Side-chain requirements for a nanobody against a PAAR motif protein

The surface covered by the nanobody was a largely helical face of a PAAR motif protein from Pseudomonadota. It was rich in alanine, valine and threonine, and was bordered by a short loop.

Target sequence: MSGKPAARLADPVSHPLPPVLTGVPTSPNILIGYKPAWKGVPAASAAALKTAKKVSDTAIKVAKAATKAASGTPAFPAVKAACLASMGSTISSMSMGADIHICTTPYPIPPHGPGVVINGSKTVLINNLPAARQGDTVLEAIGGPNKISQGCMTVKIGG

Starting nanobody sequence: EVQLQASGGGFVQPGGSLRLSCAASGYTFSVFAVGWFRQAPGKEREFVSAIKTYGSPRTYYADSVKGRFTISRDNSKNTVYLQMNSLRAEDTATYYCAPSFDVNGRWIPAGDEYWGQGTQVTVSS

Co-folded model of the target and the binder:
């Protein structure tokens, strides 16, 4: 269908803390509606990150189930912390200069951590990276997916 | 889906050697660690060895296998190897490999869906 509103720093997201895209933009001079444009990861990075996220989420689920079966001090928070560290490092290493959002929404401990857009435009690139749009998914180190809920209504990006 | 397939098991006399392979599909080793675990009949699954698959390769061993087993990786083949020397009867088990995490010095597999069938190692005279 037609394009989607372009996403920028400070545009709304679905996770509540913070309720907007945040972080230090990697292309601060490229503006859409007076806000720095948001860039996602390349398709190859997105594929690898989805797989890594699934492995990480499985480990957390297994740890949760093991904690319910055993009444001792839970390993669950320690597994979440290890997964946050591992996924955070993976996101950083695969970002390729994409913008990184920092989500502090609880899970319930630790917070979700860094996130990147994984399904940006296939046709519009900003500094050789997919342009992010309203509706795009922000994959965060732990926890469920975040989404860009609103973008710049006067600038549409396809693809 | 991601699956790590263990192979290379067999029958061997005490003191003998085997080399196990753990091959990945649908997953690059560059982002996590791979761990070997084993389970003998009637016993709980136990950690054997792990290797980080990203950055500088760091290796980890259960006390029961230190000095006898060597873990290594070949990221170009998406494969991790476990060289088992000086095998003993108590090493008899089904060996499994999976993406693994170090949680405060304790190695855990990421989940049951990553094990494959495992490979049987039997050490007997």

All structures and binding outcomes described here were computed, and none was measured. Residues are numbered sequentially along each chain, not by an antibody convention. In the starting model, the binder met the target through two of its complementarity-determining regions, CDR1 and CDR3, while its framework residue Glu1 formed a salt bridge with target Lys54. Each trial mutated the best design so far, termed the incumbent, and was judged against it.

Trial 1. The mutation p.Asn104Tyr enlarged a CDR3 residue that only grazed target Ala78. With this change, the complex was predicted to be less stable, and the starting design remained the incumbent. The variant could not be placed reliably on the target, so its contacts offered no explanation.

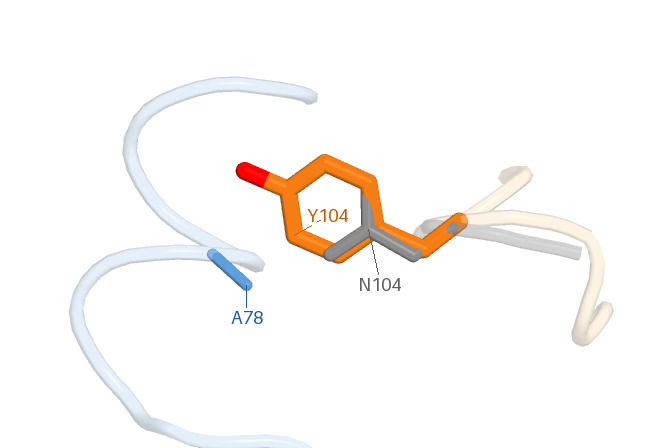
The p.Asn104Tyr site beside target Ala78, with the old side chain in gray, the new one in orange and the target in blue. Each close-up shows one of several predicted models, with close polar atoms joined by dashes; some don't hold up in repeat predictions, and the text doesn't count them.

Trial 2. Here p.Tyr27Trp in CDR1 was paired with p.Phe101Leu in CDR3. Tyr27 had made no consistent contact, whereas Phe101 had rested against target Ala59 and Cys83. The variant performed better in the prediction and became the incumbent. Trp27 reached target Thr51, and Leu101 kept the contact with Cys83. Elsewhere, binder Arg106 gained a hydrogen bond to the backbone of target Gly72, while binder Ile108 left target Val79. The larger indole may have bridged a gap, or the smaller leucine may have let CDR3 settle differently, but their contributions were not separated.

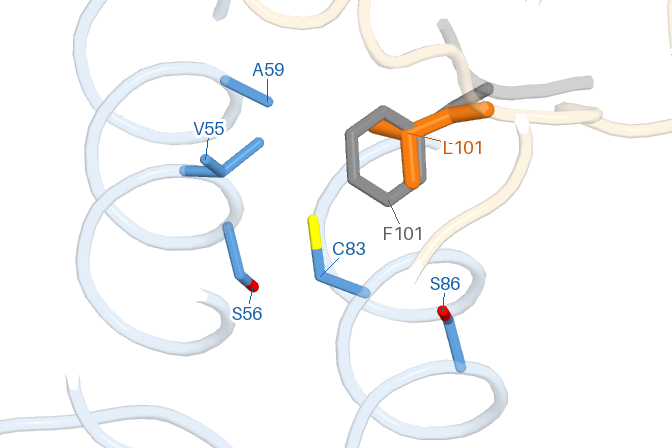
The p.Phe101Leu site among target Val55, Ser56, Ala59, Cys83 and Ser86.

Trial 3. The mutation p.Leu101Gly removed the CDR3 side chain that lay against target Cys83. Predicted affinity fell sharply, and the variant was discarded. No dependable binding arrangement emerged. Glycine probably left a hollow against the helix while also making the loop more flexible.

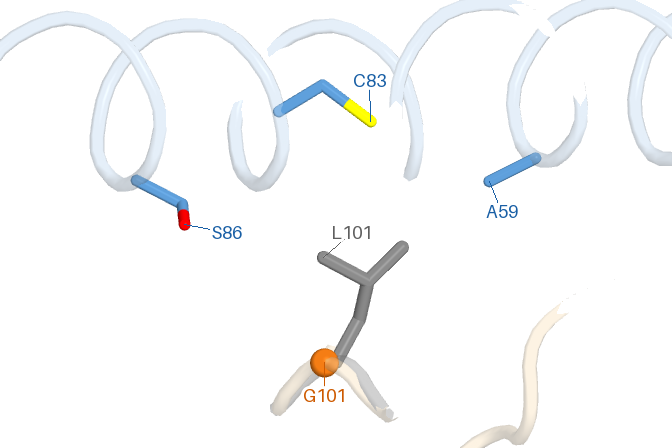
The p.Leu101Gly variant overlaid on the earlier pose, with target Ala59, Cys83 and Ser86.

Trial 4. The mutations p.Pro99Arg and p.Tyr114Phe altered opposite ends of CDR3. Both original residues had touched target Val55, and Tyr114 had also contacted and hydrogen-bonded to target Thr58. The variant was expected to bind far less tightly than the incumbent and was dropped. Its position on the target was uncertain. A long, charged arginine seemed ill suited to a valine surface, although this trial alone could not apportion the loss.

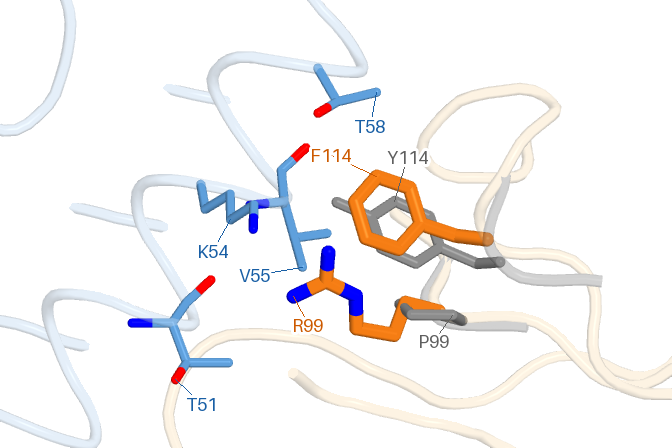
The p.Pro99Arg and p.Tyr114Phe sites overlaid on the earlier pose, with target Thr51, Lys54, Val55 and Thr58.

Trial 5. In CDR3, p.Asp102Pro and p.Asn104Ser replaced residues that had lightly brushed target Ala82 and Ala78, respectively. Once the binder acquired both, the modelled complex was much less stable, and neither was kept. No trustworthy contacts could be assigned. Because the original contacts were marginal, the cause may have lain in loop shape, which proline restricts and which aspartate and asparagine often support.

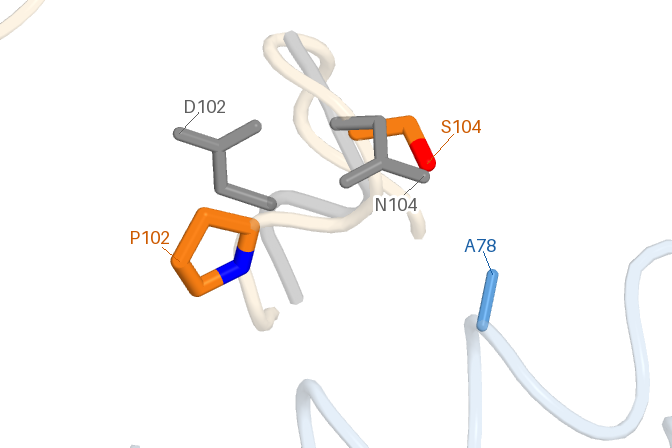
The p.Asp102Pro and p.Asn104Ser sites, shown with target Ala78.

Trial 6. This trial combined p.Val103Ala and p.Ala110Leu in CDR3. Val103 had nestled among target Pro74, Ala78, Val79 and Ala82, and Ala110 had shared a backbone-to-backbone hydrogen bond with target Ala59. The variant was predicted to perform far worse than the incumbent, which was retained. It found no well-defined seat on the target. Alanine may have underfilled the nonpolar patch between loop and helix, or leucine may have obstructed the close approach of the backbones.

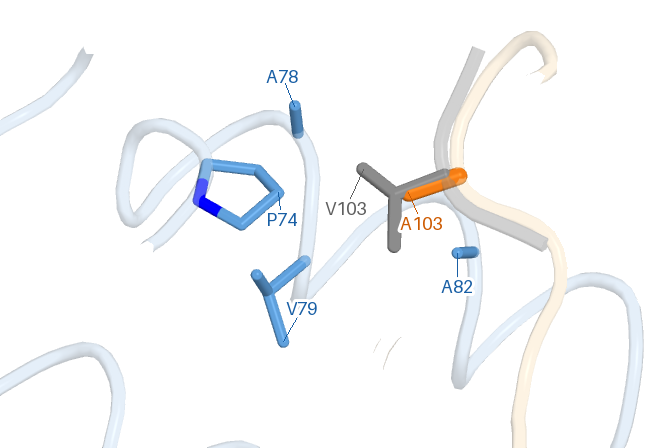
The p.Val103Ala site overlaid on the earlier pose, with target Pro74, Ala78, Val79 and Ala82.

Trial 7. The mutations p.Thr28Ala and p.Val31Leu both lay in CDR1. Thr28 had touched target Ala48, while Val31 had contacted target Ala52, Thr90 and Met94 and hydrogen-bonded to Thr90 through its backbone. Computed affinity fell steeply, and the pair was rejected. The model did not settle on a reliable complex. Loss of the threonine contact and crowding by the longer leucine were both plausible causes.

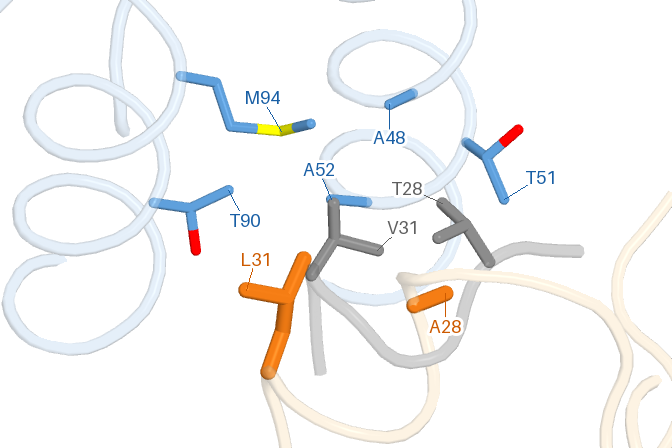
The p.Thr28Ala and p.Val31Leu sites with target Ala48, Thr51, Ala52, Thr90 and Met94.

Trial 8. The mutations p.Ala110Asn and p.Gly111Ile enlarged adjacent CDR3 residues. Ala110 had supplied the backbone hydrogen bond to target Ala59, and Gly111 had skimmed target Thr58 and Val62. The variant was predicted to bind much less tightly and was set aside. Its placement was unresolved, but this stretch may have run too close to the helix to accept larger side chains.

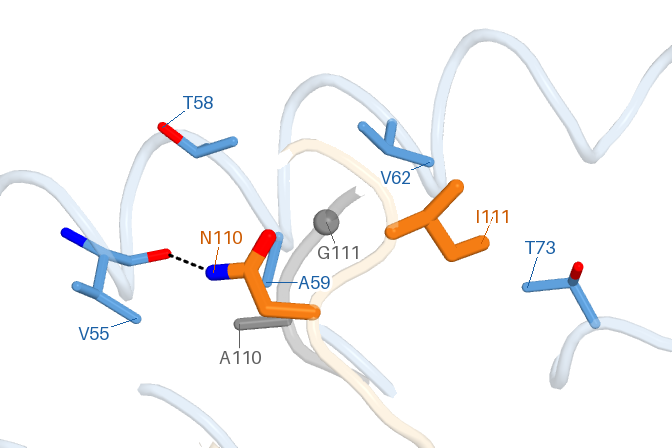
The p.Ala110Asn and p.Gly111Ile sites with target Val55, Thr58, Ala59, Val62 and Thr73.

Trial 9. Next, p.Arg106Pro was combined with p.Ala110Gly in CDR3. Arg106 had lain along target Gly72 and Pro74, hydrogen-bonding to the Gly72 backbone, and Ala110 had bonded to the backbone of target Ala59. With these mutations, the computed complex was far less stable, and the incumbent stood. No convincing pose was obtained. Proline could not have reproduced the arginine's hydrogen bond, and glycine may have loosened the loop, so either might have been responsible.

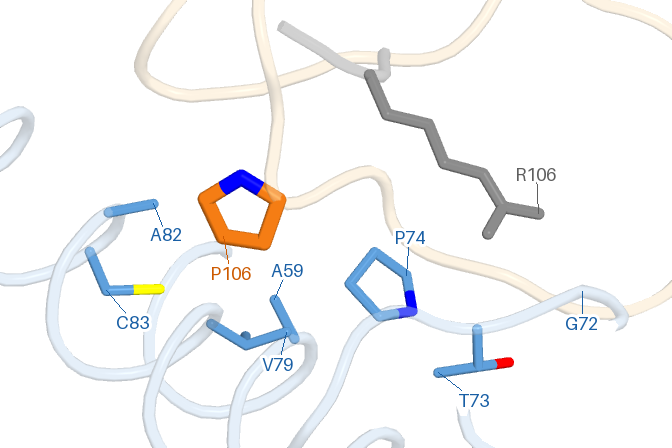
The p.Arg106Pro site overlaid on the earlier pose, with target residues including Gly72, Thr73 and Pro74.

Trial 10. On its own, p.Tyr114Phe removed the hydroxyl from the CDR3 residue that had contacted target Val55 and Thr58 and hydrogen-bonded to the latter. The variant was predicted to perform better and became the incumbent. Phe114 kept both packing contacts without the hydrogen bond. The ring thus appeared to be the useful part, perhaps because the bond did not repay the cost of stripping water from the hydroxyl. This result also implicated p.Pro99Arg in the loss in trial 4.

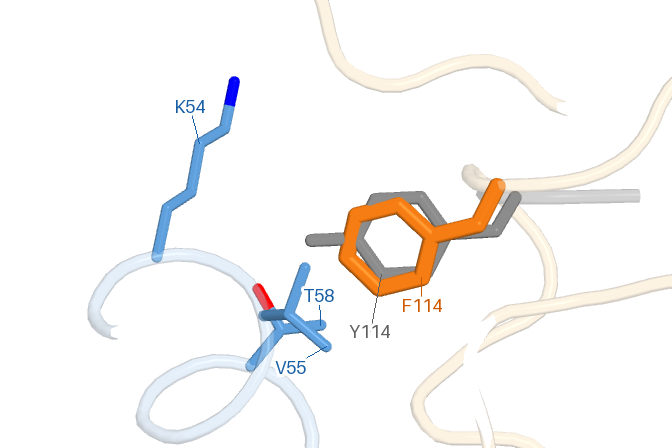
The p.Tyr114Phe site beside target Lys54, Val55 and Thr58.

Trial 11. In CDR3, p.Leu101Phe restored the starting residue and p.Arg106Asp reversed a charge. Leu101 had touched target Cys83, and Arg106 had contacted and hydrogen-bonded to target Gly72. Predicted affinity fell substantially, so neither was adopted. Phe101 spread across target Val55, Ser56, Ala59, Cys83 and Ser86, whereas Asp106 made no lasting contact. In CDR1, Phe32 gained target Ala52, but Val31 lost target Ala48 and its hydrogen bond to target Thr90. Broader aromatic contact evidently did not ensure improvement: the ring may have disturbed CDR1, or the loss of arginine's hydrogen-bond donor may have dominated.

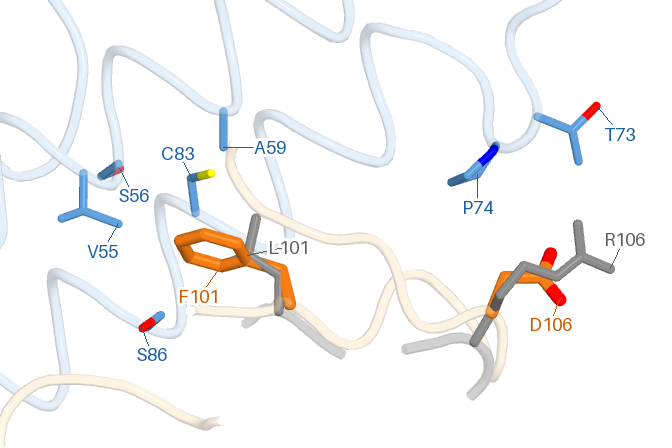
The p.Leu101Phe and p.Arg106Asp sites with target Val55, Ser56, Ala59, Thr73, Pro74, Cys83 and Ser86.

Trial 12. The mutation p.Leu101Gln put a polar side chain of similar size at the CDR3 position touching target Cys83. Taken alone, it was expected to weaken binding greatly, and it was not retained. The binder's orientation was left in doubt. Together with trial 3, this suggested a need for nonpolar bulk, since a buried amide is costly without hydrogen-bonding partners.

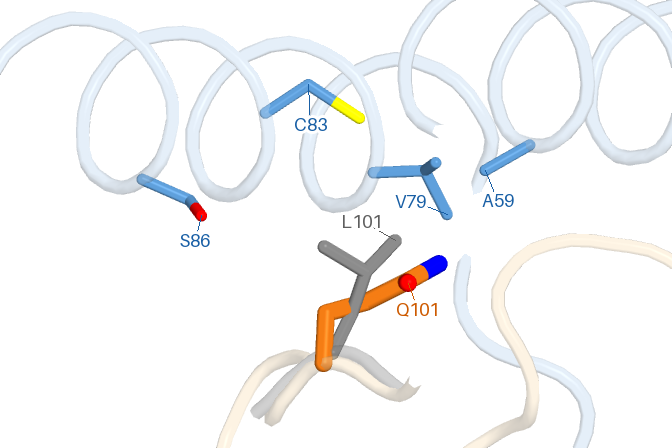
The p.Leu101Gln variant overlaid on the earlier pose, with target Ala59, Val79, Cys83 and Ser86.

Trial 13. The mutations p.Leu101Trp and p.Arg106Ser replaced the CDR3 residues that had met target Cys83 and Gly72, respectively. With both present, the complex was predicted to be much less stable, leaving the incumbent unchanged. No reliable interface could be described. Tryptophan may have been too large for the space between the helices, and serine too short to reach the target loop.

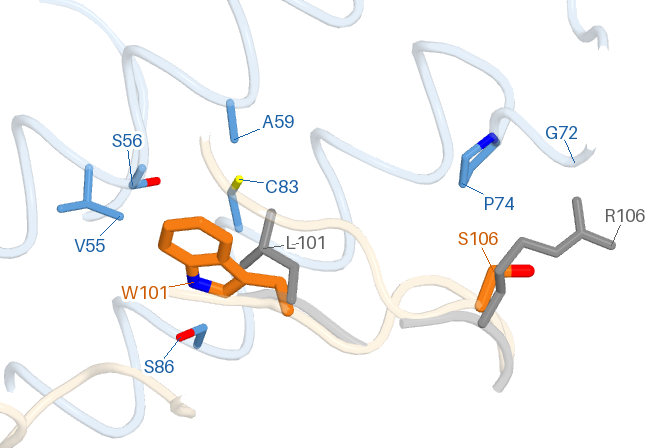
The p.Leu101Trp and p.Arg106Ser sites overlaid on the earlier pose, with target residues including Ala59, Gly72, Pro74 and Cys83.

Trial 14. The mutation p.Pro99Gly removed the ring that had rested on target Val55 at the base of CDR3. The variant performed far worse in the model and was rejected. Its binding geometry was indeterminate. Proline probably supplied both a compact nonpolar contact and a backbone restraint, a combination offered by neither glycine nor the arginine tried earlier.

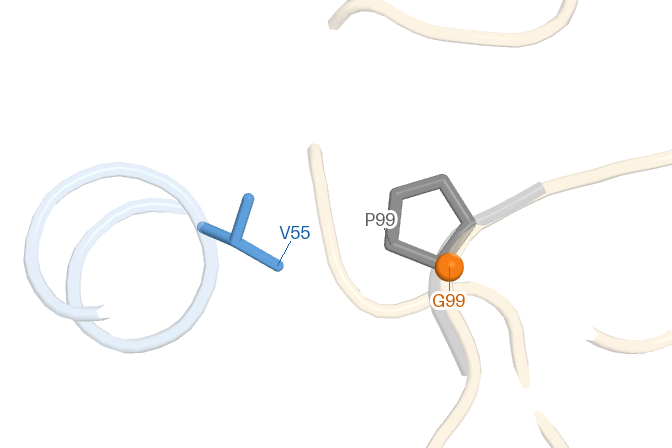
The p.Pro99Gly variant overlaid on the earlier pose, beside target Val55.

Trial 15. In CDR1, p.Val31Arg replaced a residue that had sat among target Ala48, Ala52, Thr90 and Met94, with a backbone hydrogen bond to Thr90. Modelled affinity fell far below that of the incumbent, which was kept. The binder shifted on the target, and Arg31 retained only the packing against Thr90. This mostly nonpolar niche seemed unable to house a long, charged side chain.

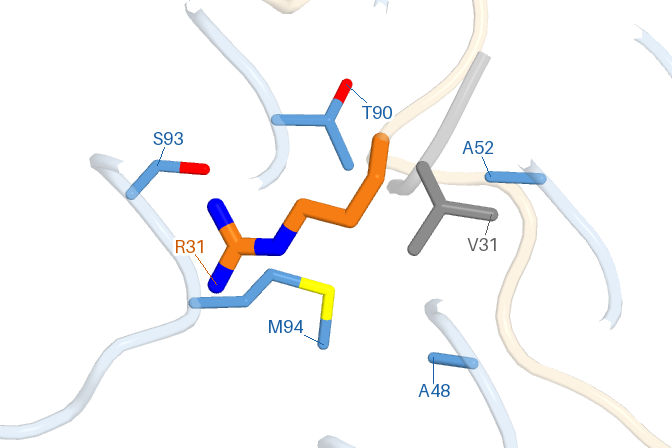
The p.Val31Arg site with target Ala48, Ala52, Thr90, Ser93 and Met94.

Trial 16. Here p.Val31Phe in CDR1 accompanied p.Glu113Asp in CDR3. Val31 had occupied the niche just described, and Glu113 had made glancing contact with target Lys54 and Thr58. The variant was expected to bind less tightly and was not carried forward. Phe31 touched only target Thr90 and Asp113 had no persistent partner, although binder Phe32 gained target Ser56. As in trials 7 and 15, a larger residue at position 31 appeared to fit poorly, though shortening residue 113 may have contributed.

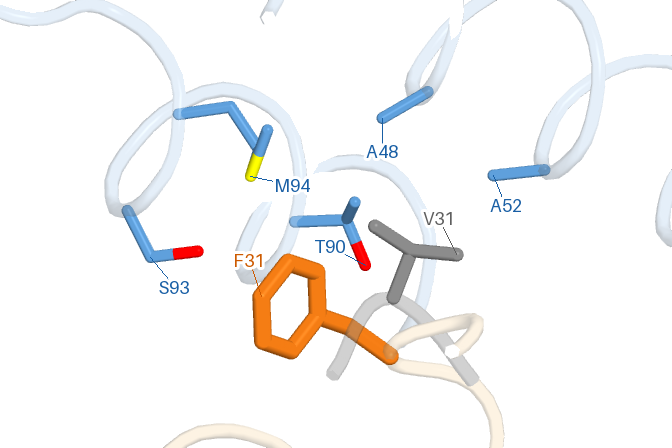
The p.Val31Phe site with target Ala48, Ala52, Thr90, Ser93 and Met94.

Trial 17. This trial joined p.Phe32Leu in CDR1 with p.Lys52Asp in CDR2. Phe32 had lain against target Val55, while binder Lys52 had lacked any regular contact. With both mutations, the predicted complex was more stable, and the variant became the incumbent. Leu32 touched target Thr51 as well as Val55, whereas Asp52 still had no steady partner. Binder Val31 lost target Ala52 and its hydrogen bond to target Thr90. Leucine may have fitted the helix better than a flat ring, but an indirect effect of the charge reversal could not be excluded.

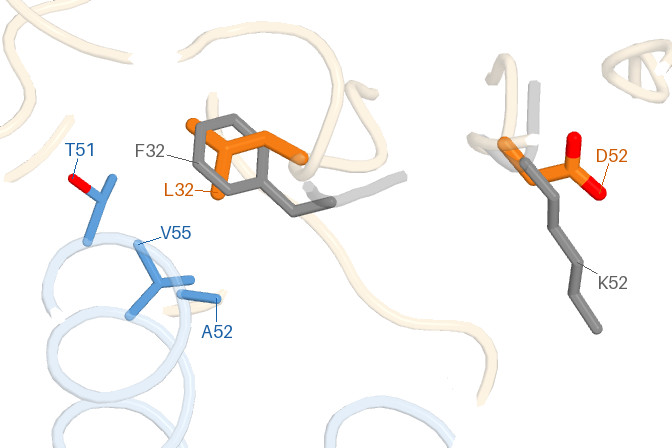
The p.Phe32Leu and p.Lys52Asp sites with target Thr51, Ala52 and Val55.

Trial 18. In CDR3, p.Asn104Trp was paired with the reversion p.Phe114Tyr. Asn104 had scarcely reached target Ala78, and Phe114 had covered target Val55 and Thr58. The variant was predicted to perform worse, and the incumbent was retained. Trp104 packed against Ala78, and Tyr114 kept the ring contacts while recovering the hydrogen bond to Thr58. Binder Tyr54 gained target Met94, but the salt bridge from binder Glu1 to target Lys54 disappeared. The result agreed with trials 1 and 10, so either mutation may have carried a cost.

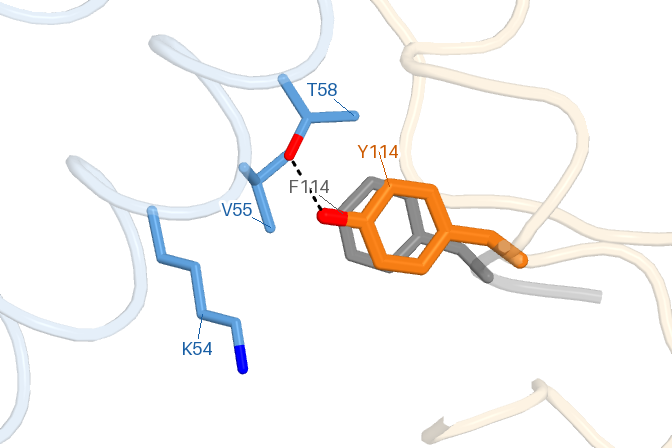
The p.Phe114Tyr site beside target Lys54, Val55 and Thr58.

The best design overall came from trial 17 and carried p.Tyr27Trp, p.Phe32Leu, p.Lys52Asp, p.Phe101Leu and p.Tyr114Phe. It was predicted to bind far better than the starting nanobody, although confidence in its modelled interface was moderate.

Final nanobody sequence: EVQLQASGGGFVQPGGSLRLSCAASGWTFSVLAVGWFRQAPGKEREFVSAIDTYGSPRTYYADSVKGRFTISRDNSKNTVYLQMNSLRAEDTATYYCAPSLDVNGRWIPAGDEFWGQGTQVTVSS

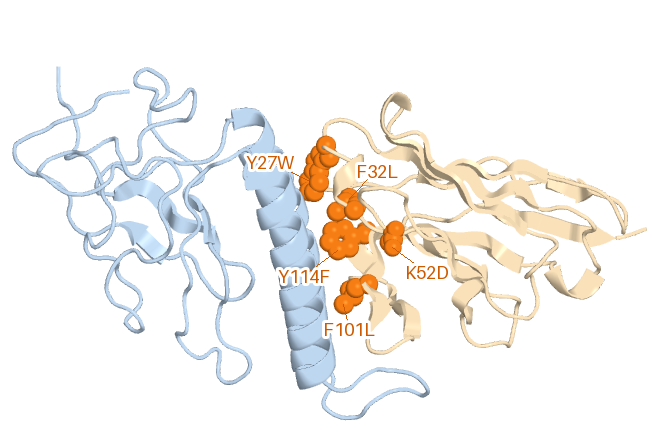
The whole final complex, with the target in pale blue, the binder in pale orange and the side chains that differ from the start as orange spheres.

Taken together, the predictions favored closely sized nonpolar side chains against the target's helices. Binder Trp27, Leu32, Pro99 and Phe114 covered the strip formed by target Thr51, Val55 and Thr58, with phenylalanine preferred to tyrosine at position 114. Compact valines suited position 31, against target Ala48, Thr90 and Met94, and position 103, against target Pro74, Ala78 and Val79. Binder Thr28, Ile108 and Glu113 added contacts with target Ala48, Pro74 and Thr58, respectively. Leucine was favored at position 101, although it was not among the steady contacts of the final model. The polar links ran from binder Glu1 to target Lys54 and from the long side chain of binder Arg106 to the backbone of target Gly72.

The predictions most clearly disfavored glycine at binder positions 99 and 101, glutamine at 101, arginine at 31 and tyrosine at 104. Paired mutations argued more tentatively against arginine at 99, extra bulk at 31, 101, 110 or 111, proline at 102, and the loss of Val103 or Arg106. On this surface, fit and preservation of the CDR3 shape appeared to matter more than additional contacts or hydrogen bonds.